# Mutating a minibinder against a CopG domain protein

The target is a bacterial ribbon-helix-helix protein, CopG domain-containing.

Target sequence: MPRKAFSTTMDASTLKALKLLAVKQDRPLNDVLEEAAARYLAEKAAEDPDAQIFLKRAREPLEDCLAAIERRIAHIKKRRA

Starting minibinder: SPFLTRSERDAIVLTIAKASLARLQAKYRRIEELFEEGSPDAYREAGELIPQVGRGAARTIKMQDDNLAQ

Computed backbone of the complex, before any changes:
């Protein structure tokens, strides 16, 4: 899924805790934040169920993965030719 | 494995990537089912699955890119 840069401010102890969690989980901080946001949004969808916004977050990475596999198949064929 | 040709390694890596994609697609279908159900518990489970699809896709893409770089 393509990412957009943005800036904000956050409670310093909360941010430190999220950074530590990312290190402990061996994950980028962005992944931790996106997971937390996805969980919050999914929980709130019971109040405003526009499911297509949430489905897009899973569908786009799948499309990227398929495109990467197709590029690899083409590369293998070209290299053999 | 040092006993595989480049062609054999490429085929194995590609097969693994296709299997991974199929599992991610199954998770996506599950997410669709959960949003159709629409209960609070279904939305919570969908929220857990959505990032799993993203991470799995990223790992699969990285595996293909790493194999290409060899």
């Amino acid at each position: 899924m393509p990412r957009k840069a943005f800036s904000t401010t956050m409670d310093a102890s909360t941010l430190k805790a999220l950074k530590l969690l990312a290190v402990k989980q061996d994950r980028p901080l962005n992944d931790v934040l996106e997971e937390a946001a996805a969980r919050y949004l999914a929980e709130k969808a019971a109040e405003d169920p526009d499911a297509q916004i949430f489905l897009k977050r899973a569908r786009e990475p799948l499309e990227d993965c398929l495109a990467a596999i197709e590029r690899r198949i083409a590369h293998i064929k070209k290299r053999r030719a | 494995s040092p006993f595989l040709t480049r062609s054999e390694r490429d085929a194995i890596v590609l097969t693994i990537a296709k299997a991974s994609l199929a599992r991610l697609q199954a998770k996506y279908r599950r997410i669709e089912e959960l949003f159709e159900e629409g209960s609070p518990d279904a939305y919570r489970e969908a929220g857990e699955l959505i990032p799993q699809v993203g991470r799995g896709a990223a790992r699969t893409i990285k595996m293909q890119d790493d194999n290409l770089a060899q």

All structures here are modeled, and every verdict on binding is a prediction from the modeled interface, not a measurement.

## Tyrosine in place of Arg6, methionine in place of Leu68

The binder's Arg6, in helix 1, lies against the target's like-charged Arg79, and Leu68, in helix 2, against Arg72 and His75. How does this mutant compare with the parent, the best design so far?

Predicted binding is essentially unchanged, and the parent stays. Tyr6 only grazes Arg79, while Met68 keeps leucine's partners, probably because it is similarly hydrophobic.

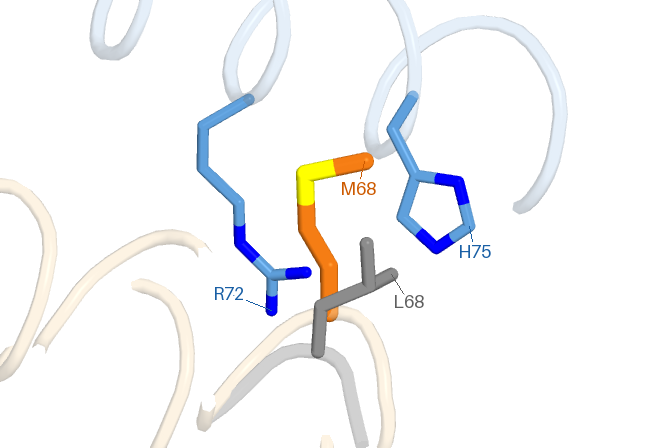
Methionine in place of Leu68 by target Arg72 and His75, with the old side chain gray, the new one orange and target residues blue. These views use one predicted model apiece and draw its polar contacts as dashes; the description keeps to bonds found in a majority of the models.

## Phenylalanine in place of Tyr43

Tyr43, in binder helix 2, rests on the target's Ala42 and Ala45. Does its hydroxyl matter?

Predicted affinity is about the same, so the parent is kept. The hydroxyl seems dispensable, though the mutant's position on the target is uncertain.

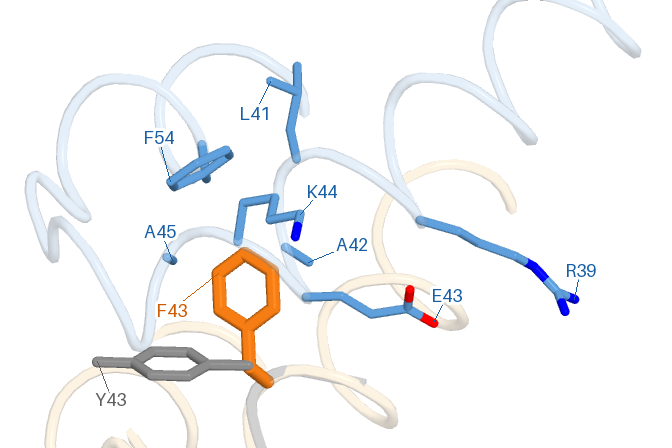
Phenylalanine in place of Tyr43, overlaid near target Ala42, Ala45 and Phe54.

## Aspartate in place of Gly47, lysine in place of Leu68

In binder helix 2, Gly47 has no steady partner, while Leu68 touches the target's Arg72 and His75. What do the added charges do?

The mutant is predicted to bind worse and cannot be placed reliably. Lys68 might be repelled by Arg72, but Asp47 could equally be responsible.

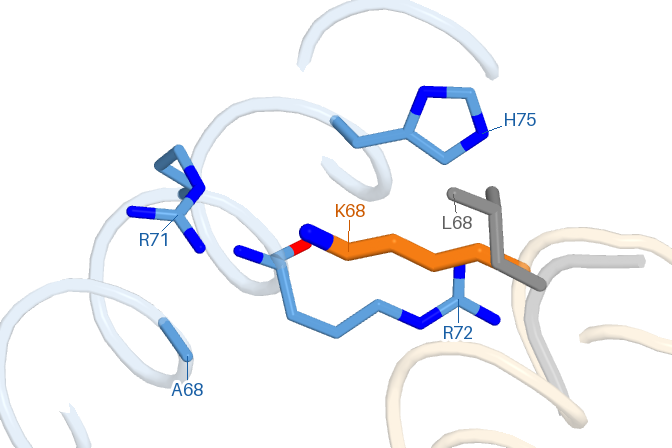
Lysine in place of Leu68, overlaid near target Arg72 and His75.

## Histidine in place of Phe35, methionine in place of Ile61

The binder's Phe35 (helix 1) contacts target Ala51, Phe54 and Leu55; its Ile61 (helix 2) contacts Asp64, Cys65 and Ala68. How does the mutant fare?

Predicted binding holds level, and the parent remains. Both replacements keep the same partners, suggesting that a flat ring and a hydrophobic chain suffice in this pose.

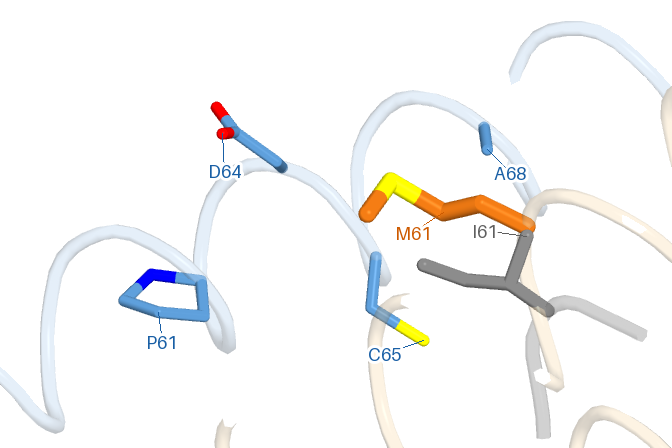
Methionine in place of Ile61 beside target Asp64, Cys65 and Ala68.

## Glutamine in place of Glu48

Glu48, in binder helix 2, makes no lasting target contact. Does neutralizing it matter?

Predicted affinity hardly moves, so the mutation is dropped. Gln48 merely brushes the target's Arg39, probably too lightly to contribute.

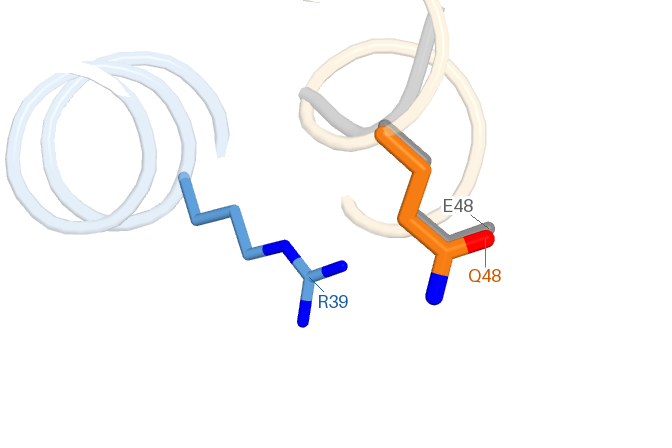
Glutamine in place of Glu48 near target Arg39.

## Methionine in place of Asp10, tyrosine in place of Ile50

The binder's Asp10 (helix 1) forms a salt bridge with target Arg72 and touches Ile76. Its Ile50 (helix 2) meets target Phe54, Arg57 and Ala58. What do larger side chains bring?

The mutant is expected to bind about as well, and the parent stays. The binder shifts: Met10 keeps only Ile76, while Tyr50 contacts target Leu62 and hydrogen-bonds to the backbone of target Ala58. Gains and losses may cancel.

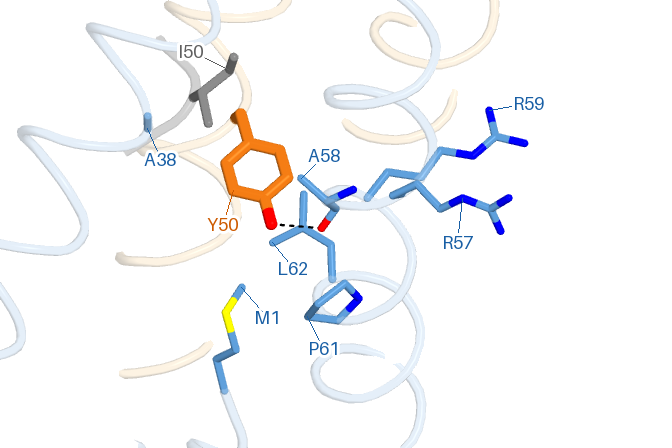
Tyrosine in place of Ile50 near target Ala58 and Leu62.

## Glutamine in place of Gly47, tryptophan in place of Leu68

The binder's Gly47 lacks a regular partner, and Leu68 sits against target Arg72 and His75. What is the effect of more bulk?

Predicted binding is weaker, with no dependable pose. Both mutants that replace Gly47 and Leu68 together lose ground, so either the glycine matters or position 68 accepts methionine more readily than lysine or tryptophan.

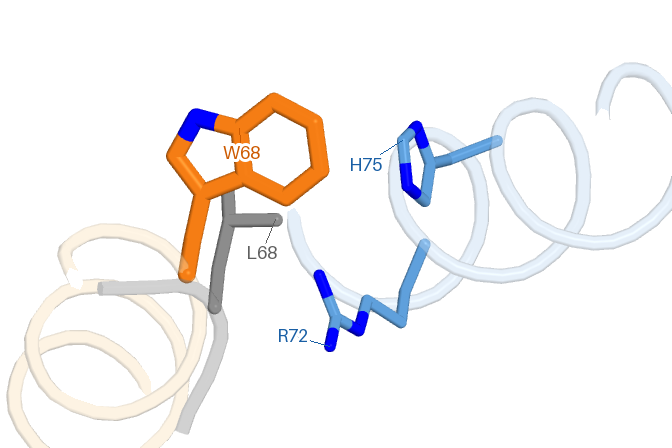
Tryptophan in place of Leu68 beside target Arg72 and His75.

## Arginine in place of Leu14, asparagine in place of Ala57

The binder's Leu14 (helix 1) touches target Ile73, and its Ala57 (helix 2) touches Pro61. How do polar replacements compare?

Predicted affinity is lower, and the pose is unclear. Arg14 would bring positive charge toward the target's Lys77 and Arg80, and Asn57 may crowd a close contact; either could be the cause.

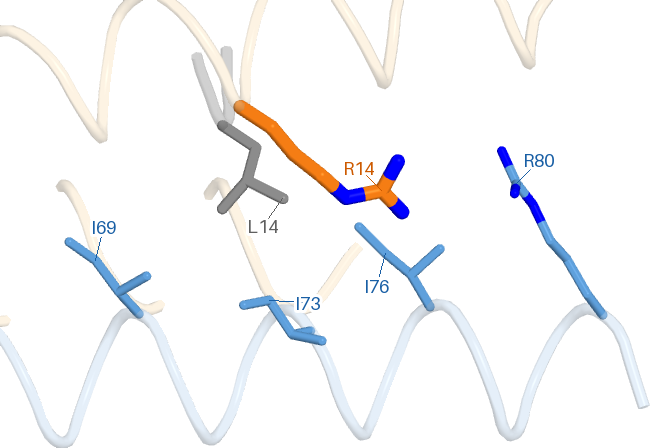
Arginine in place of Leu14, overlaid near target Ile73, Ile76 and Arg80.

## Glutamate in place of Arg6, aspartate in place of Asn67

The binder's Arg6 faces target Arg79, and Asn67, in helix 2, hydrogen-bonds to target Arg72. What happens with acids here?

Predicted binding is unchanged, and the parent is retained. Glu6 forms a salt bridge with Arg79, and Asp67 with Arg72. Near the binder's ends, water may compete with these pairs and limit their value.

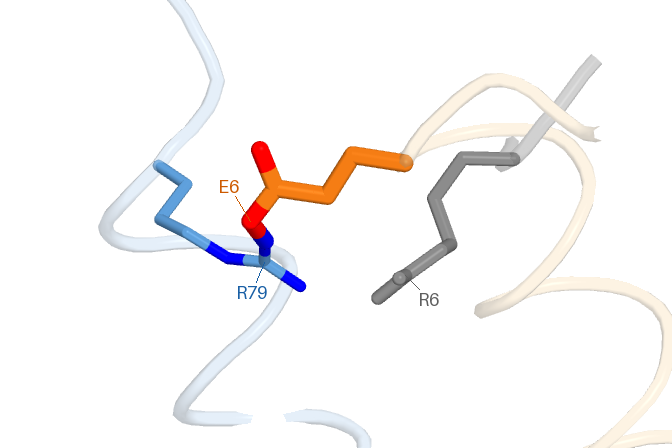
Glutamate in place of Arg6 beside target Arg79.

## Valine in place of both Lys18 and Leu21

In binder helix 1, Lys18 skims target Ile69 and Ile73, while Leu21 nestles against Cys65, Leu66 and Ile69. How do valines perform?

This is expected to be a weaker binder, and its placement is uncertain. Valine is shorter and less suited to helices, so lost reach or stability at either position could explain it.

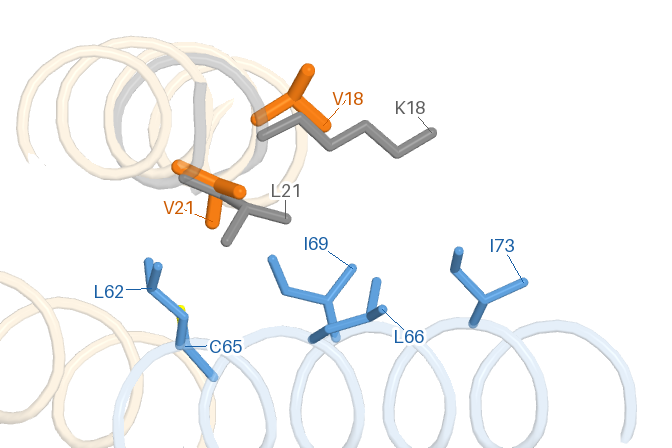
Valine in place of Lys18 and Leu21, overlaid near target Cys65, Leu66, Ile69 and Ile73.

## Glutamine in place of Ser7

Ser7, in binder helix 1, hydrogen-bonds to the target's Arg80. Does a longer polar side chain make a difference?

Predicted affinity is much the same, and the parent stands. The pose is too uncertain to tell whether a hydrogen bond survives.

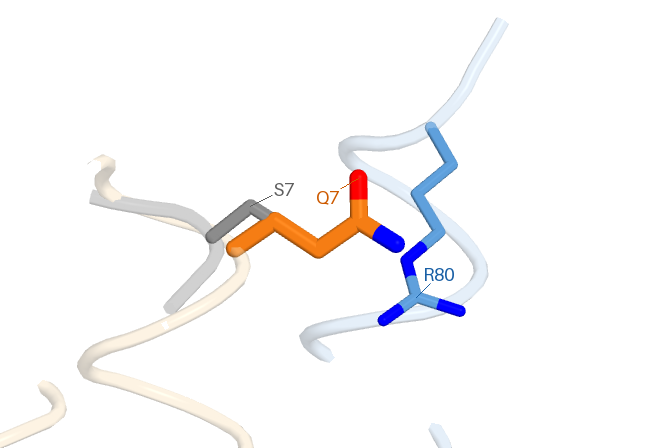
Glutamine in place of Ser7 near target Arg80.

## Isoleucine in place of Asp10, glycine in place of Leu21

The binder's Asp10 contacts target Arg72 and Ile76, and Leu21 covers Cys65, Leu66 and Ile69. What follows from replacing both?

Predicted binding is reduced, and no clear pose emerges. Since an earlier mutant tolerates losing Asp10, suspicion falls on Gly21, which removes a hydrophobic side chain and may loosen the helix.

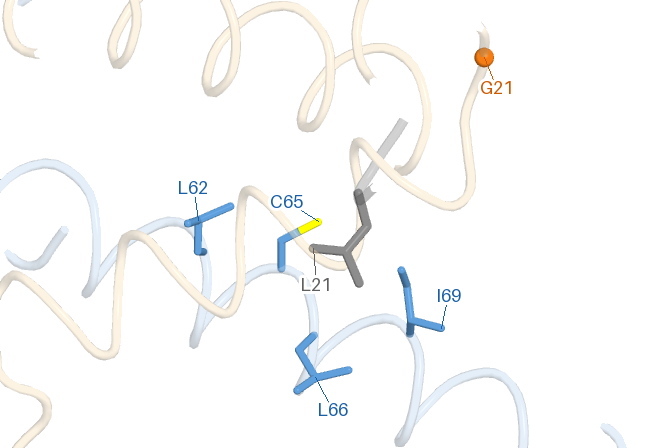
Glycine in place of Leu21, overlaid near target Cys65, Leu66 and Ile69.

## Arginine in place of Lys18, valine in place of Asn67

The binder's Lys18 lightly touches target Ile69 and Ile73, and Asn67 hydrogen-bonds to Arg72. How does this pair fare?

The mutant is predicted to bind worse, without a trustworthy pose. Valine's side chain cannot hydrogen-bond to Arg72 as asparagine's or aspartate's can, but the bulkier Arg18 may also contribute.

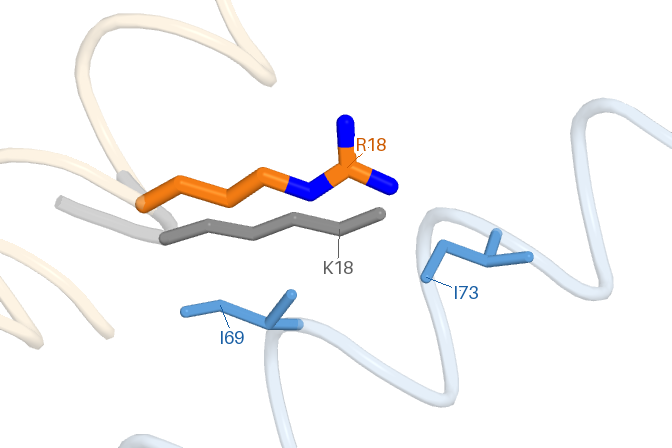
Arginine in place of Lys18 near target Ile69 and Ile73.

## Phenylalanine in place of Tyr43, asparagine in place of Gly54

In binder helix 2, Tyr43 rests on target Ala42 and Ala45, and Gly54 just reaches Pro61. What does this combination do?

Predicted binding is far stronger, and this mutant becomes the parent. The binder shifts, with Phe43 meeting target Ala45, Gln52 and Leu55, and Asn54 meeting Met1 and Leu62. The binder's Asp10 trades Arg72 for Arg80, and its Leu14 gains Ile76 and Lys77.

Phe43 alone is neutral, which points to Asn54, by itself or together with Phe43. Its side chain plausibly fills space that glycine leaves empty.

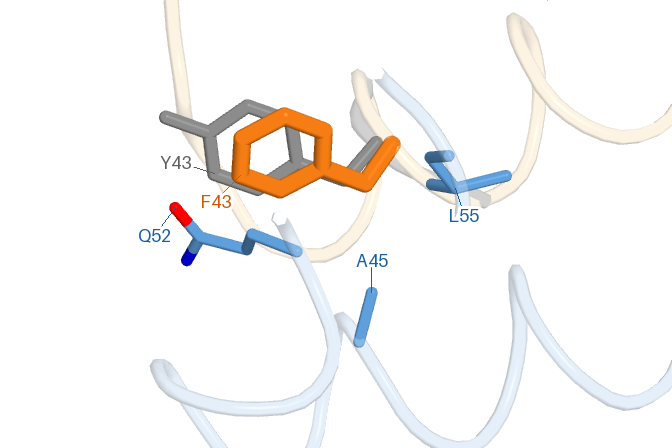
Phenylalanine in place of Tyr43, overlaid by target Ala45, Gln52 and Leu55.

## Tyrosine in place of Phe35, serine in place of Ala57

The binder's Phe35 now lies on target Leu55, Lys56 and Arg59, while Ala57 grazes Cys65 and Ile69. What does adding a hydroxyl to each do?

Predicted affinity is much lower. Tyr35 keeps the same partners and Ser57 touches Cys65, but the binder's Lys18 loses Ile73 and its Gln64 loses Ile69. Burying either hydroxyl may be costly, though the contacts do not fully explain so large a drop.

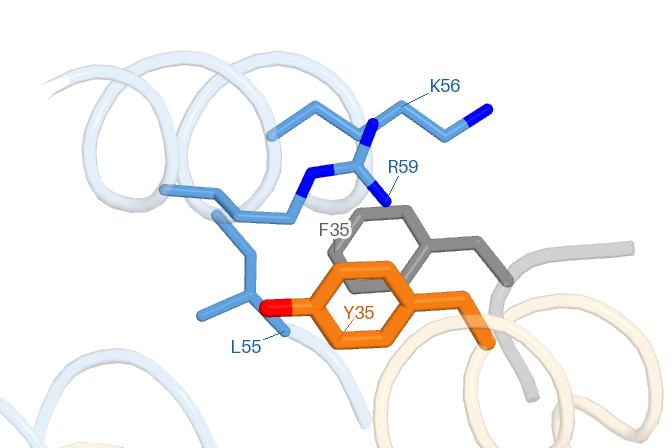
Tyrosine in place of Phe35 against target Leu55, Lys56 and Arg59.

## Lysine in place of Arg6, glutamine in place of Arg44

The binder's Arg6 still adjoins target Arg79, and Arg44, in helix 2, brushes Ala42 and Ala46. Do these arginines matter?

Predicted binding stays about level, so the parent is kept. Lys6 preserves the like-charge contact and Gln44 skims Ala42, suggesting that both positions are forgiving.

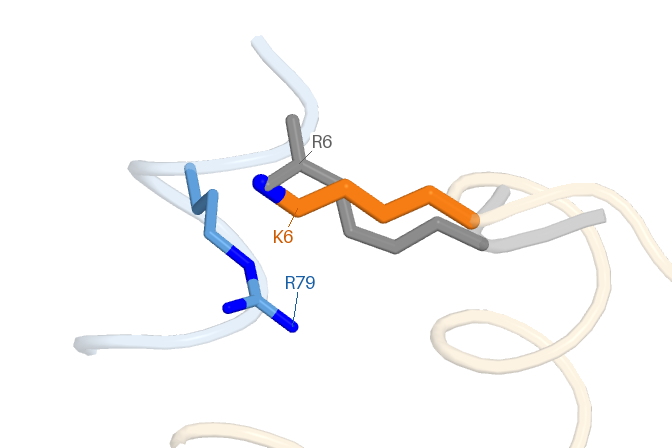
Lysine in place of Arg6 beside target Arg79.

## Glutamate in place of Leu14, glycine in place of Ala58

The binder's Leu14 contacts target Ile73, Ile76 and Lys77; its Ala58, in helix 2, has no steady partner. How does the mutant compare?

It is expected to be a stronger binder and takes over as parent. Glu14 touches Lys77 and forms a salt bridge with Arg80, while Gly58 makes no lasting contact. Complementary charge is a likely reason, consistent with the earlier loss in the Arg14 mutant, but Gly58 could help indirectly.

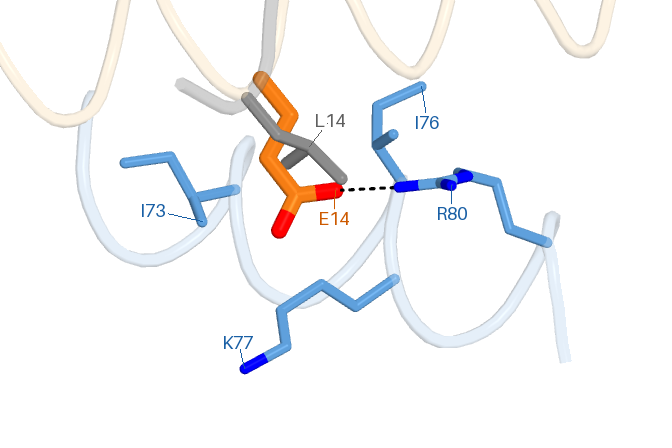
Glutamate in place of Leu14 among target Ile73, Ile76, Lys77 and Arg80.

## Alanine in place of Phe35, valine in place of Ile61

The binder's Phe35 covers target Leu55, Lys56 and Arg59, and its Ile61 meets Ile69 and Arg72. What do smaller side chains do?

The mutant is predicted to bind far worse and has no reliable pose. Removing the whole ring probably costs more than trimming isoleucine, although the mutations are not tested separately.

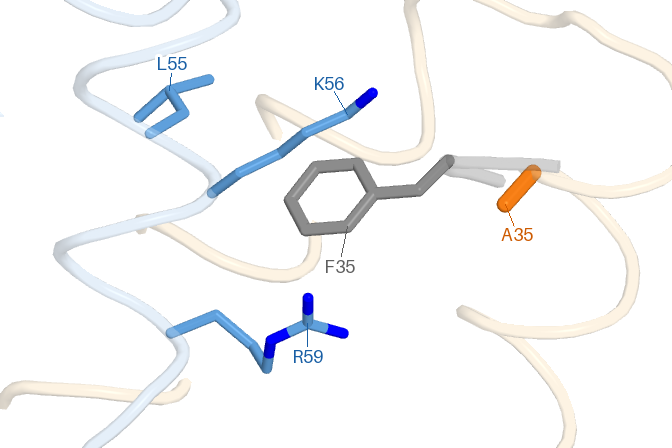
Alanine in place of Phe35, overlaid near target Leu55, Lys56 and Arg59.

## Isoleucine in place of Glu48

The binder's Glu48 makes only a glancing contact with target Ala42. What does a hydrophobic side chain change?

Predicted binding is improved, and the mutation is carried forward. Ile48 settles against the target's Arg39 and Ala42, probably burying the alanine and the arginine's hydrocarbon stem. Glutamine makes no difference in the earlier pose, so nonpolar contact seems more important than removing the charge.

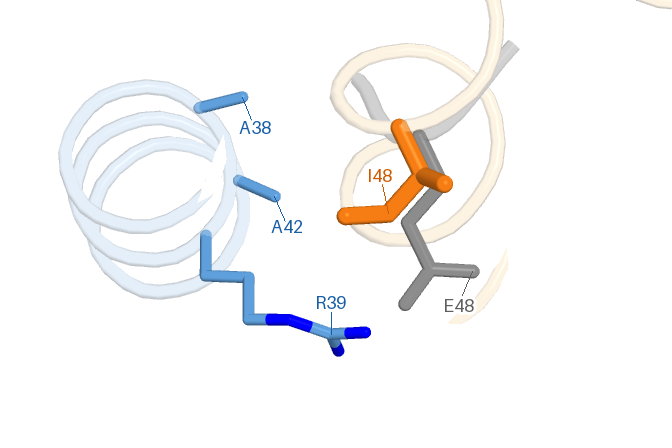
Isoleucine in place of Glu48 by target Ala38, Arg39 and Ala42.

## What this target wants from a binder

The best design carries Glu14, Phe43, Ile48, Asn54 and Gly58. It has a confidently modeled interface and is predicted to bind far better than the starting design.

Final sequence: SPFLTRSERDAIVETIAKASLARLQAKYRRIEELFEEGSPDAFREAGILIPQVNRGAGRTIKMQDDNLAQ

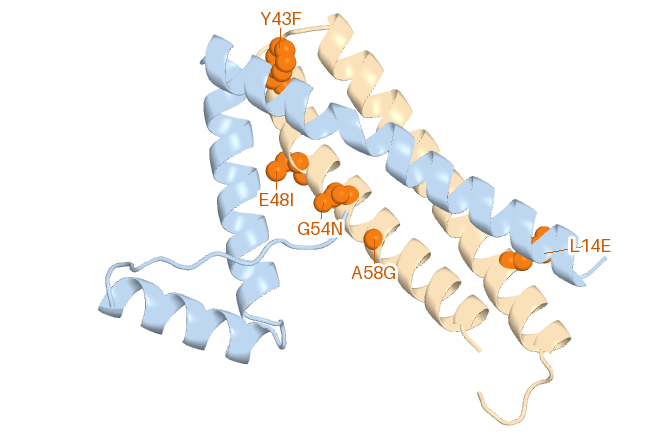
The final complex, with the target pale blue, the binder pale orange and mutated side chains as orange spheres.

The predictions favor a largely hydrophobic face against the target's helices. The binder's Phe35 covers Leu55, Lys56 and Arg59, while its Leu21, Leu24, Tyr28, Ile50 and Ile61 line the stretch from Leu55 to Arg72. Binder position 48 favors a nonpolar side chain against target Arg39 and Ala42. Position 54 favors asparagine, at least alongside Phe43; in the final model it hydrogen-bonds to the backbone of target Met1 and touches Leu62.

Near the target's basic Lys77, Arg79 and Arg80, the predictions favor an acid at binder position 14, though charge changes at position 6 bring no gain.

They argue against shrinking the binder's Leu21 or Phe35, putting arginine at 14, or making 57 polar. Replacing Lys18, or Gly47 together with Leu68, also looks risky. All these cautions come from paired mutations, so the blame on any single position remains an inference.